Biochemist: A site made of strands and an adjoining helix presents backbone groups, greasy side chains and charges, and a binder must compensate for the water it strips from the polar ones. How does an 86-residue minibinder manage that on hydrogenase maturation factor HypA from Youngiibacter?

The target is: MHELPLTHRIFAQAMKAAEENGAVRIDAVYLKVGEMRDFIEEITQKYWDHISKGTIAEGAKVRFIRVPAAAGCSSCGEIFNFDWRSKAVTICPKCGSTDAALYSGSELEVVRIAIV

The starting binder is: NPVRVIEREPDGRTREFILLDPLSAEFLARLARGSRATVEEDASGRVTIEVHLPNGRTYVIEADRATAERLLRELRVRGIEVRRLQ

Folding the sequences together gives this model.
Amino acid sequence: MHELPLTHRIFAQAMKAAEENGAVRIDAVYLKVGEMRDFIEEITQKYWDHISKGTIAEGAKVRFIRVPAAAGCSSCGEIFNFDWRSKAVTICPKCGSTDAALYSGSELEVVRIAIV
Amino acid sequence: NPVRVIEREPDGRTREFILLDPLSAEFLARLARGSRATVEEDASGRVTIEVHLPNGRTYVIEADRATAERLLRELRVRGIEVRRLQ
Repeated sequence: MHELPLTHRIFAQAMKAAEENGAVRIDAVYLKVGEMRDFIEEITQKYWDHISKGTIAEGAKVRFIRVPAAAGCSSCGEIFNFDWRSKAVTICPKCGSTDAALYSGSELEVVRIAIV
Repeated sequence: NPVRVIEREPDGRTREFILLDPLSAEFLARLARGSRATVEEDASGRVTIEVHLPNGRTYVIEADRATAERLLRELRVRGIEVRRLQ
């Protein structure tokens, strides 16, 4: 069910942007979704189809742009992909430091809306 | 602030979209070195930026003055020649 709150949020965001920019219809909404986010595109699309009935967004495609999970080393600045499911300590492949911060993979934002 | 963009292909086909972040690296990467831009501001303060790419593609970007100024600064940093109409 957690796709339902997401779908309401992205629908509201898309409608606001379309209205403010004089759009007649929304054809697609592009959502950047980090690899660490447990959201399913097909489920989100089904909720969108329901919520959008009777609006300029009815029938629009919801498209996910997946972003890999990556960390940034605090010691040397190296950006590297990591296994976010693992309980093992994340180790920088360049310098061996265990001091890394999340760089990408938790994104959840609308980036682009195709309109008419 | 979001901006309205028309993407025109050399064959005349167009697509229209709203970018929620026109300063994103993703969008700015589409604007090739060697592009040329024109800028026109209407009486209401609405700014239209046309970017003509070397491959014949054109982006027409409509934005408020503040957003347009930030975008124009980024285009100039990327070496895109900007010419104001009128």

Structural biologist: Every structure and binding outcome here is computed rather than measured. In the starting model, the binder's second strand and following loop pair with the backbone of target Val111, Ile113 and Ile115. Each variant is compared with the incumbent, the best design so far.

Biochemist: Does E16F with R46S leave affinity intact?

Structural biologist: No, predicted affinity drops. On the second strand, binder Phe16 keeps the glutamate's backbone hydrogen bond and packing with target Ile115. On the fourth, Ser46 loses the arginine's glancing contact with target Asn21. Neither swap can be blamed alone.

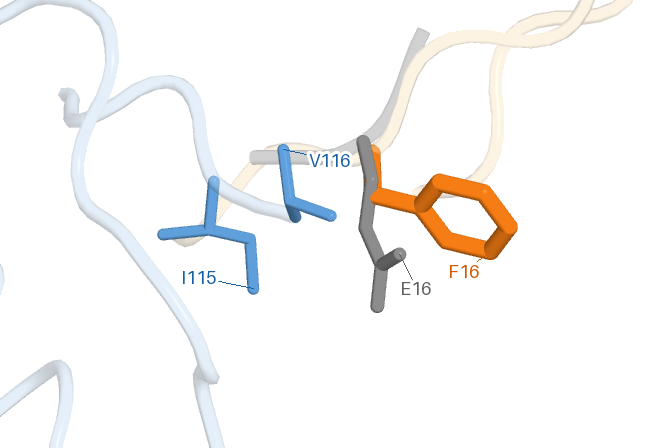
E16F beside target Ile115 and Val116, with the old side chain gray, the new one orange and target residues blue. In every panel, a dashed line is a polar contact in that particular model; the text follows the consensus of the predictions, so the two can differ.

Biochemist: Is the binder worse after E26D?

Structural biologist: No, it is predicted to bind about the same. Glu26, in the binder's first helix, has no stable contact, whereas aspartate forms a salt bridge with target Lys32. That brings no evident benefit, so glutamate stays.

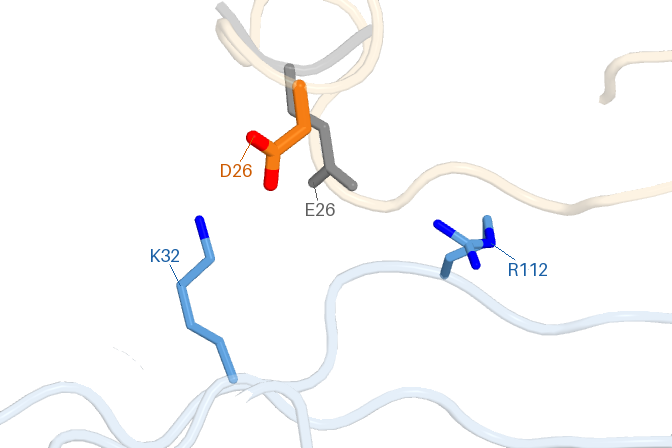
E26D with target Lys32 and Arg112.

Biochemist: Does I18A with E26N improve recognition?

Structural biologist: No, modelled recognition worsens. Binder Ile18 reaches from the second strand to target Ala17, Ala18, Asn21 and Ile115. Alanine keeps the backbone pairing but rests only against target Ile113. The lost packing may outweigh binder Asn26's new hydrogen bond to target Arg112.

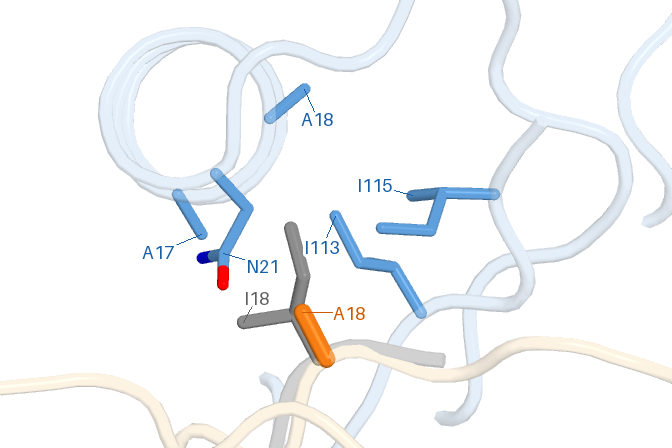
I18A among target Ala17, Ala18, Asn21, Ile113 and Ile115.

Biochemist: Would you expect E16L with L20A to help engagement?

Structural biologist: No, I'd expect it to hinder engagement severely, and no reliable binding arrangement emerges. Binder Leu20 normally nestles against target Gln13 and Val110 through Ile113. Trimming it may remove a hydrophobic anchor, though the two swaps aren't separated.

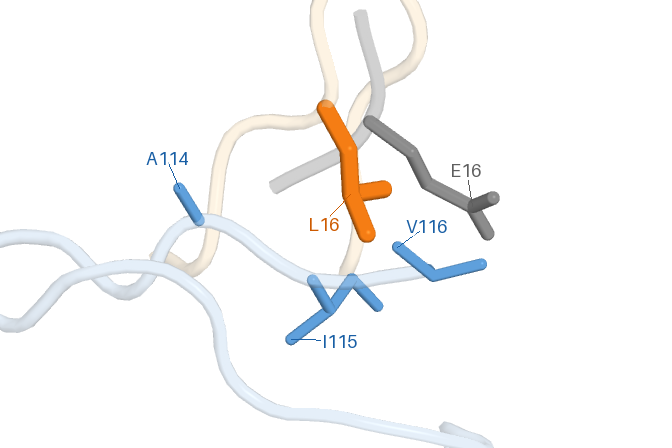
E16L, overlaid on the earlier design's pose, near target Ala114, Ile115 and Val116.

Biochemist: Is binding gained or reduced with P2F?

Structural biologist: Neither; predicted binding is essentially unchanged. Binder Pro2, in a loop, only grazes target Asn21, while phenylalanine lies against target Lys16, Ala17 and Glu20. Binder Ile18 meanwhile leaves target Ala17 and Ala18, so contacts may simply be traded. Proline stays.

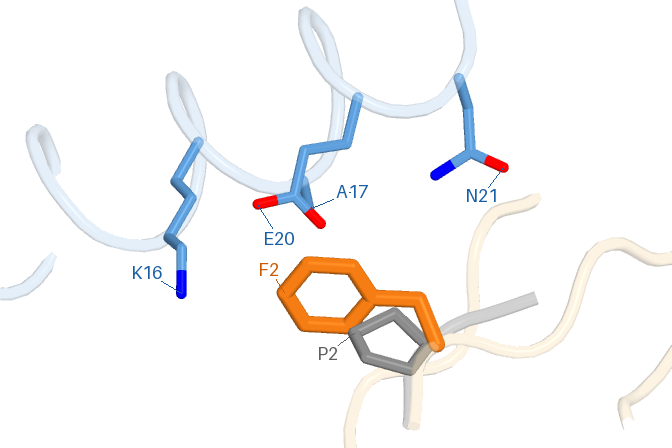
P2F with target Lys16, Ala17, Glu20 and Asn21.

Biochemist: Is I18H enhancing, neutral or detrimental?

Structural biologist: Strongly detrimental, by prediction. The binder can no longer be placed with confidence. A flat, polar imidazole probably fits poorly where isoleucine sits between the target's helix and strand.

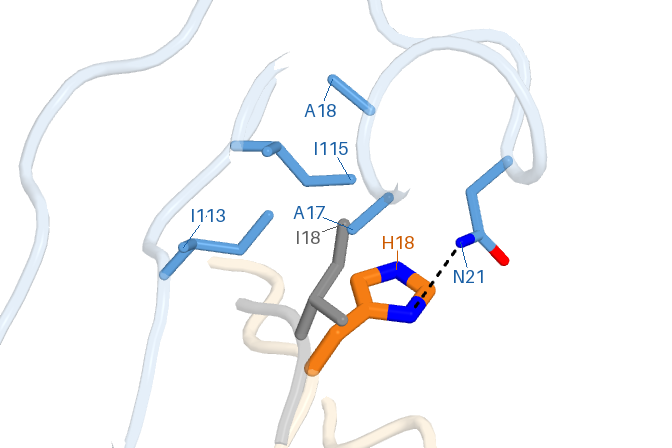
I18H among target Ala17, Ala18, Asn21, Ile113 and Ile115.

Biochemist: Does S24E leave affinity intact?

Structural biologist: Predicted affinity actually increases. The binder's loop serine has no lasting contact, but glutamate lies against target Val111 and forms a salt bridge with Arg112. Binder Asp21 also pairs with target Lys32, suggesting that acids suit this basic patch. This variant becomes the incumbent.

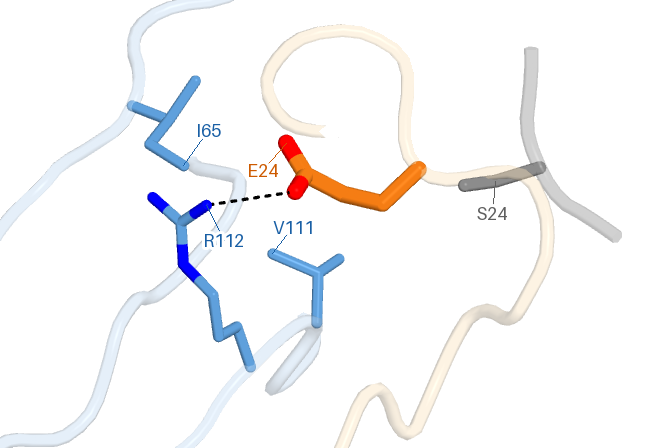
S24E with target Ile65, Val111 and Arg112.

Biochemist: Is the binder worse than that incumbent after E16V?

Structural biologist: No, it is predicted to bind better. Valine keeps the backbone bond and packing with target Ile115. Binder Phe17 gains contact with target Tyr30, although Glu24 loses its salt bridge. Branched valine favors strands and may steady the pairing. The swap is carried forward.

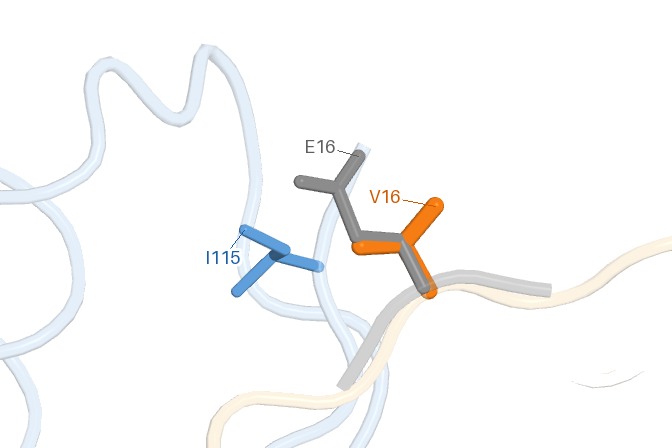
E16V beside target Ile115.

Biochemist: Does E24L improve recognition?

Structural biologist: No, modelled recognition worsens sharply. Binder Glu24 touches target Lys32 and Val111, while leucine keeps only Val111, and binder Phe17 loses target Tyr30. Negative charge may matter here even without a steady salt bridge.

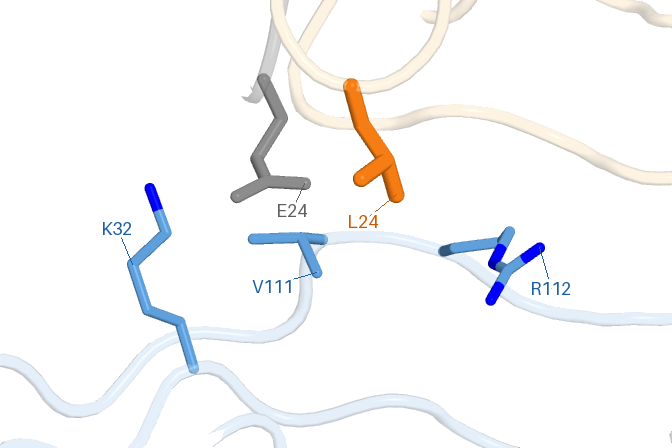
E24L with target Lys32, Val111 and Arg112.

Biochemist: Would you expect N1Q to help?

Structural biologist: No, predicted engagement seems unaffected. Neither amide makes a persistent target contact from the binder's amino terminus, and the incumbent stands.

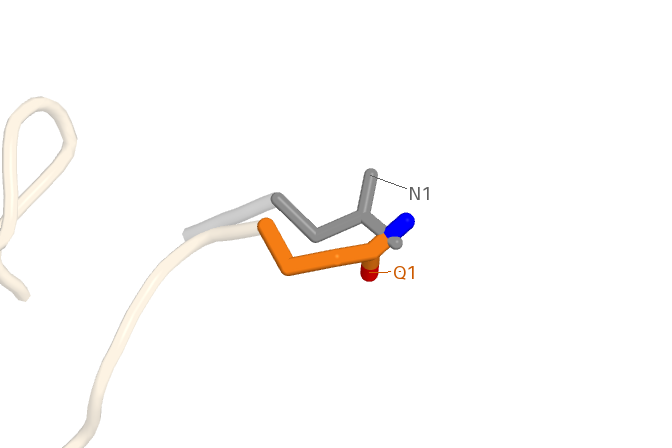
N1Q, with no target residue near enough to draw.

Biochemist: Is binding gained or reduced with F17Y plus I80V?

Structural biologist: Gained, in the prediction. Like phenylalanine, binder Tyr17 sits against target Tyr30, Arg112 and Ala114, while binder loop position 80 has no stable contact either way. Target Arg112 regains its bridge to binder Glu24 and meets binder Phe27. Neither swap earns sole credit, and both enter the incumbent.

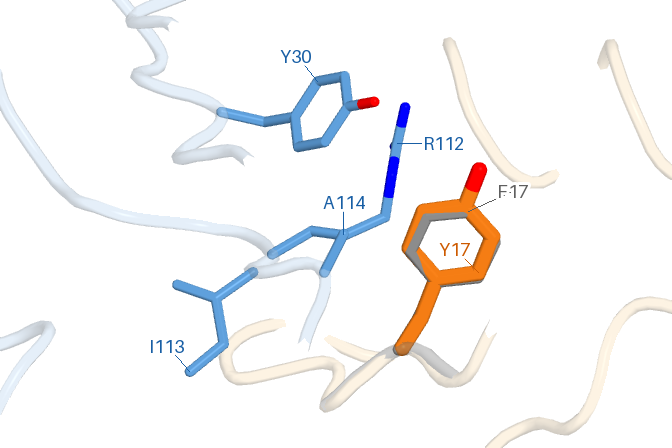
F17Y with target Tyr30, Arg112, Ile113 and Ala114.

Biochemist: How would you classify E24Q?

Structural biologist: Highly detrimental to computed affinity. Glutamine still touches target Val111 but loses the Ile65 contact and the Arg112 salt bridge. Since it is nearly glutamate's size, this points to charge, consistent with the serine and leucine results.

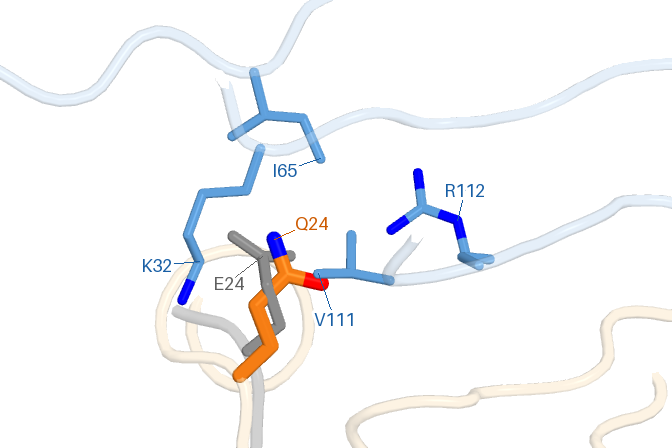
E24Q with target Lys32, Ile65, Val111 and Arg112.

Biochemist: Does affinity survive I18Q?

Structural biologist: No, predicted affinity drops steeply. Glutamine adds hydrogen bonds to target Asn21 and the backbone of Ala17, but gives up packing against Ile115. Those bonds probably cannot repay the cost of taking an amide out of water.

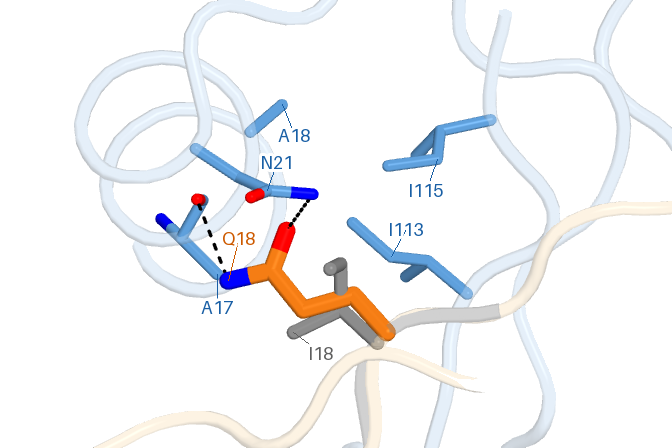
I18Q among target Ala17, Ala18, Asn21, Ile113 and Ile115.

Biochemist: Is the binder worse after I18L?

Structural biologist: No, modelled binding is about the same. Leucine preserves the contacts with target Asn21, Ile113 and Ile115, including the backbone bond. Hydrophobic bulk seems more important than exact branching. The incumbent keeps isoleucine.

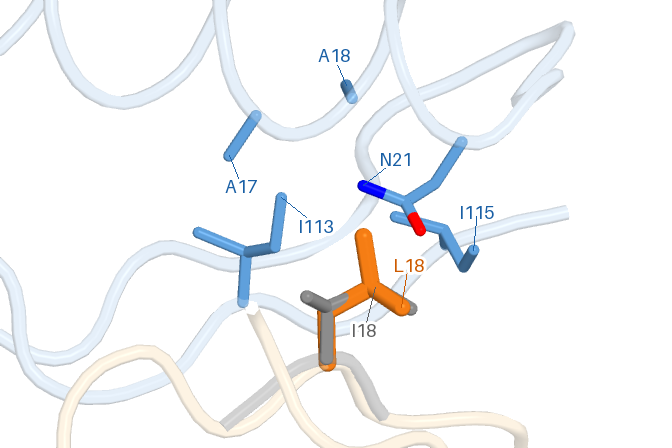
I18L among target Ala17, Ala18, Asn21, Ile113 and Ile115.

Biochemist: Does E26I improve recognition?

Structural biologist: No, predicted recognition is far worse. In this incumbent, unlike the start, binder Glu26 touches target Ile65 and bridges to Arg112. Isoleucine does neither, and target Lys32 switches partners from binder Asp21 to Glu24. An initially idle acid has apparently become important.

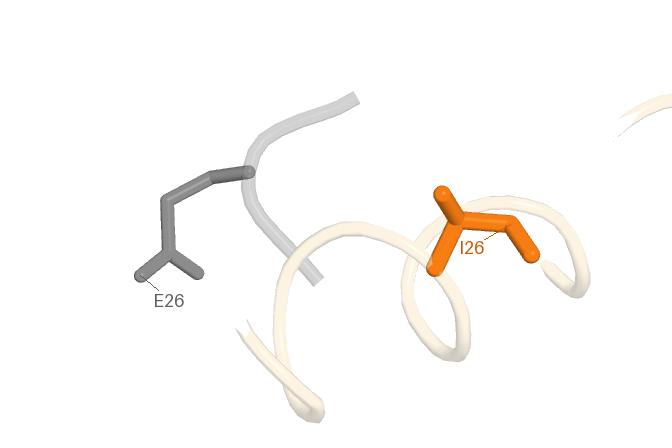
E26I, with the old binder overlaid on the new pose and no target residue near enough to draw.

Biochemist: Would you expect R4S with F27E to help?

Structural biologist: No, I'd expect it to hinder engagement greatly. The binder's first strand loses Arg4's faint contact with target Asn21 and Ile115, and its helix loses Phe27's packing against target Arg112. The salt bridges from binder Asp21 and Glu26 also vanish. The ring may support that network, but either swap could be responsible.

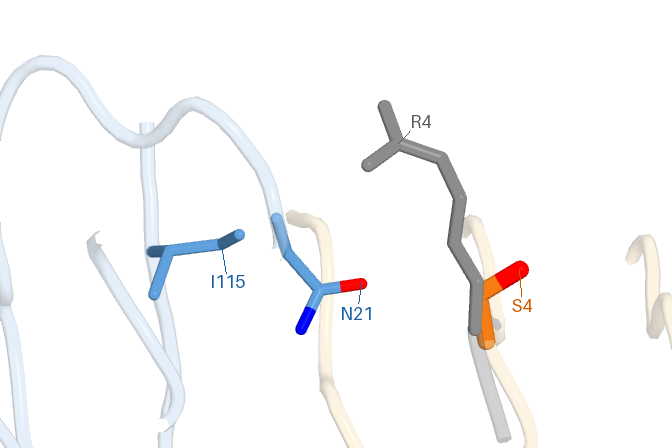
R4S near target Asn21 and Ile115.

Biochemist: Is binding gained or reduced with L19F plus E26L?

Structural biologist: Much reduced, by prediction. Binder strand position 19 still touches target Arg112, but Leu26 loses the glutamate's contacts with target Ile65 and Arg112. Binder Leu20, Asp21 and Phe27 also lose contacts. The result resembles E26I, although the larger Phe19 may contribute.

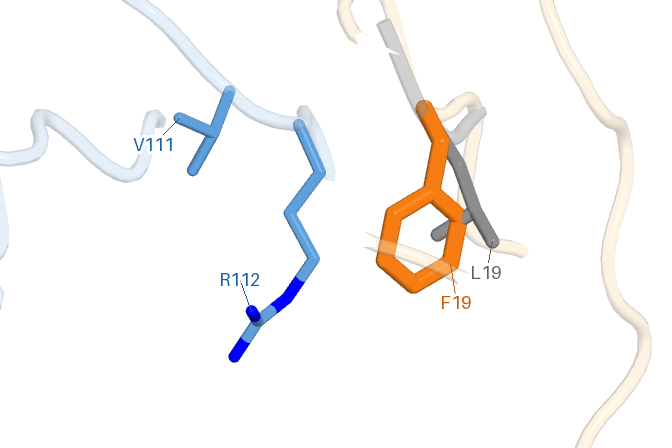
L19F beside target Val111 and Arg112.

Biochemist: Which design comes out best overall?

Structural biologist: The one carrying E16V, F17Y, S24E and I80V. Its interface is confidently modelled, and its predicted binding is far better than the starting binder's.

Its sequence is: NPVRVIEREPDGRTRVYILLDPLEAEFLARLARGSRATVEEDASGRVTIEVHLPNGRTYVIEADRATAERLLRELRVRGVEVRRLQ

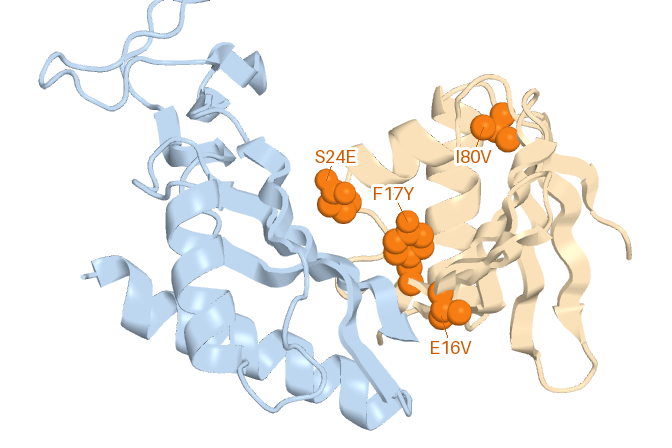
The final complex, with the target pale blue, the binder pale orange and side chains that differ from the start as orange spheres.

Biochemist: So what does this target want from a binder?

Structural biologist: The predictions favor a strand and loop paired with the backbone of target Val111, Ile113 and Ile115. Along that binder segment, they favor valine over glutamate at 16, an aromatic ring at 17, isoleucine or leucine at 18, and probably leucine at 20. Beyond it, they favor binder glutamates at 24 and 26 around target Arg112, with binder Leu19 and Phe27 alongside and Asp21 facing target Lys32. The swaps at 17, 19, 20 and 27 all come in pairs, so those preferences are less certain.

They argue against polar side chains at binder position 18, even ones that add hydrogen bonds, and probably against shrinking 18 or 20. Above all, they disfavor removing the negative charge at 24 or 26 once those residues engage the target.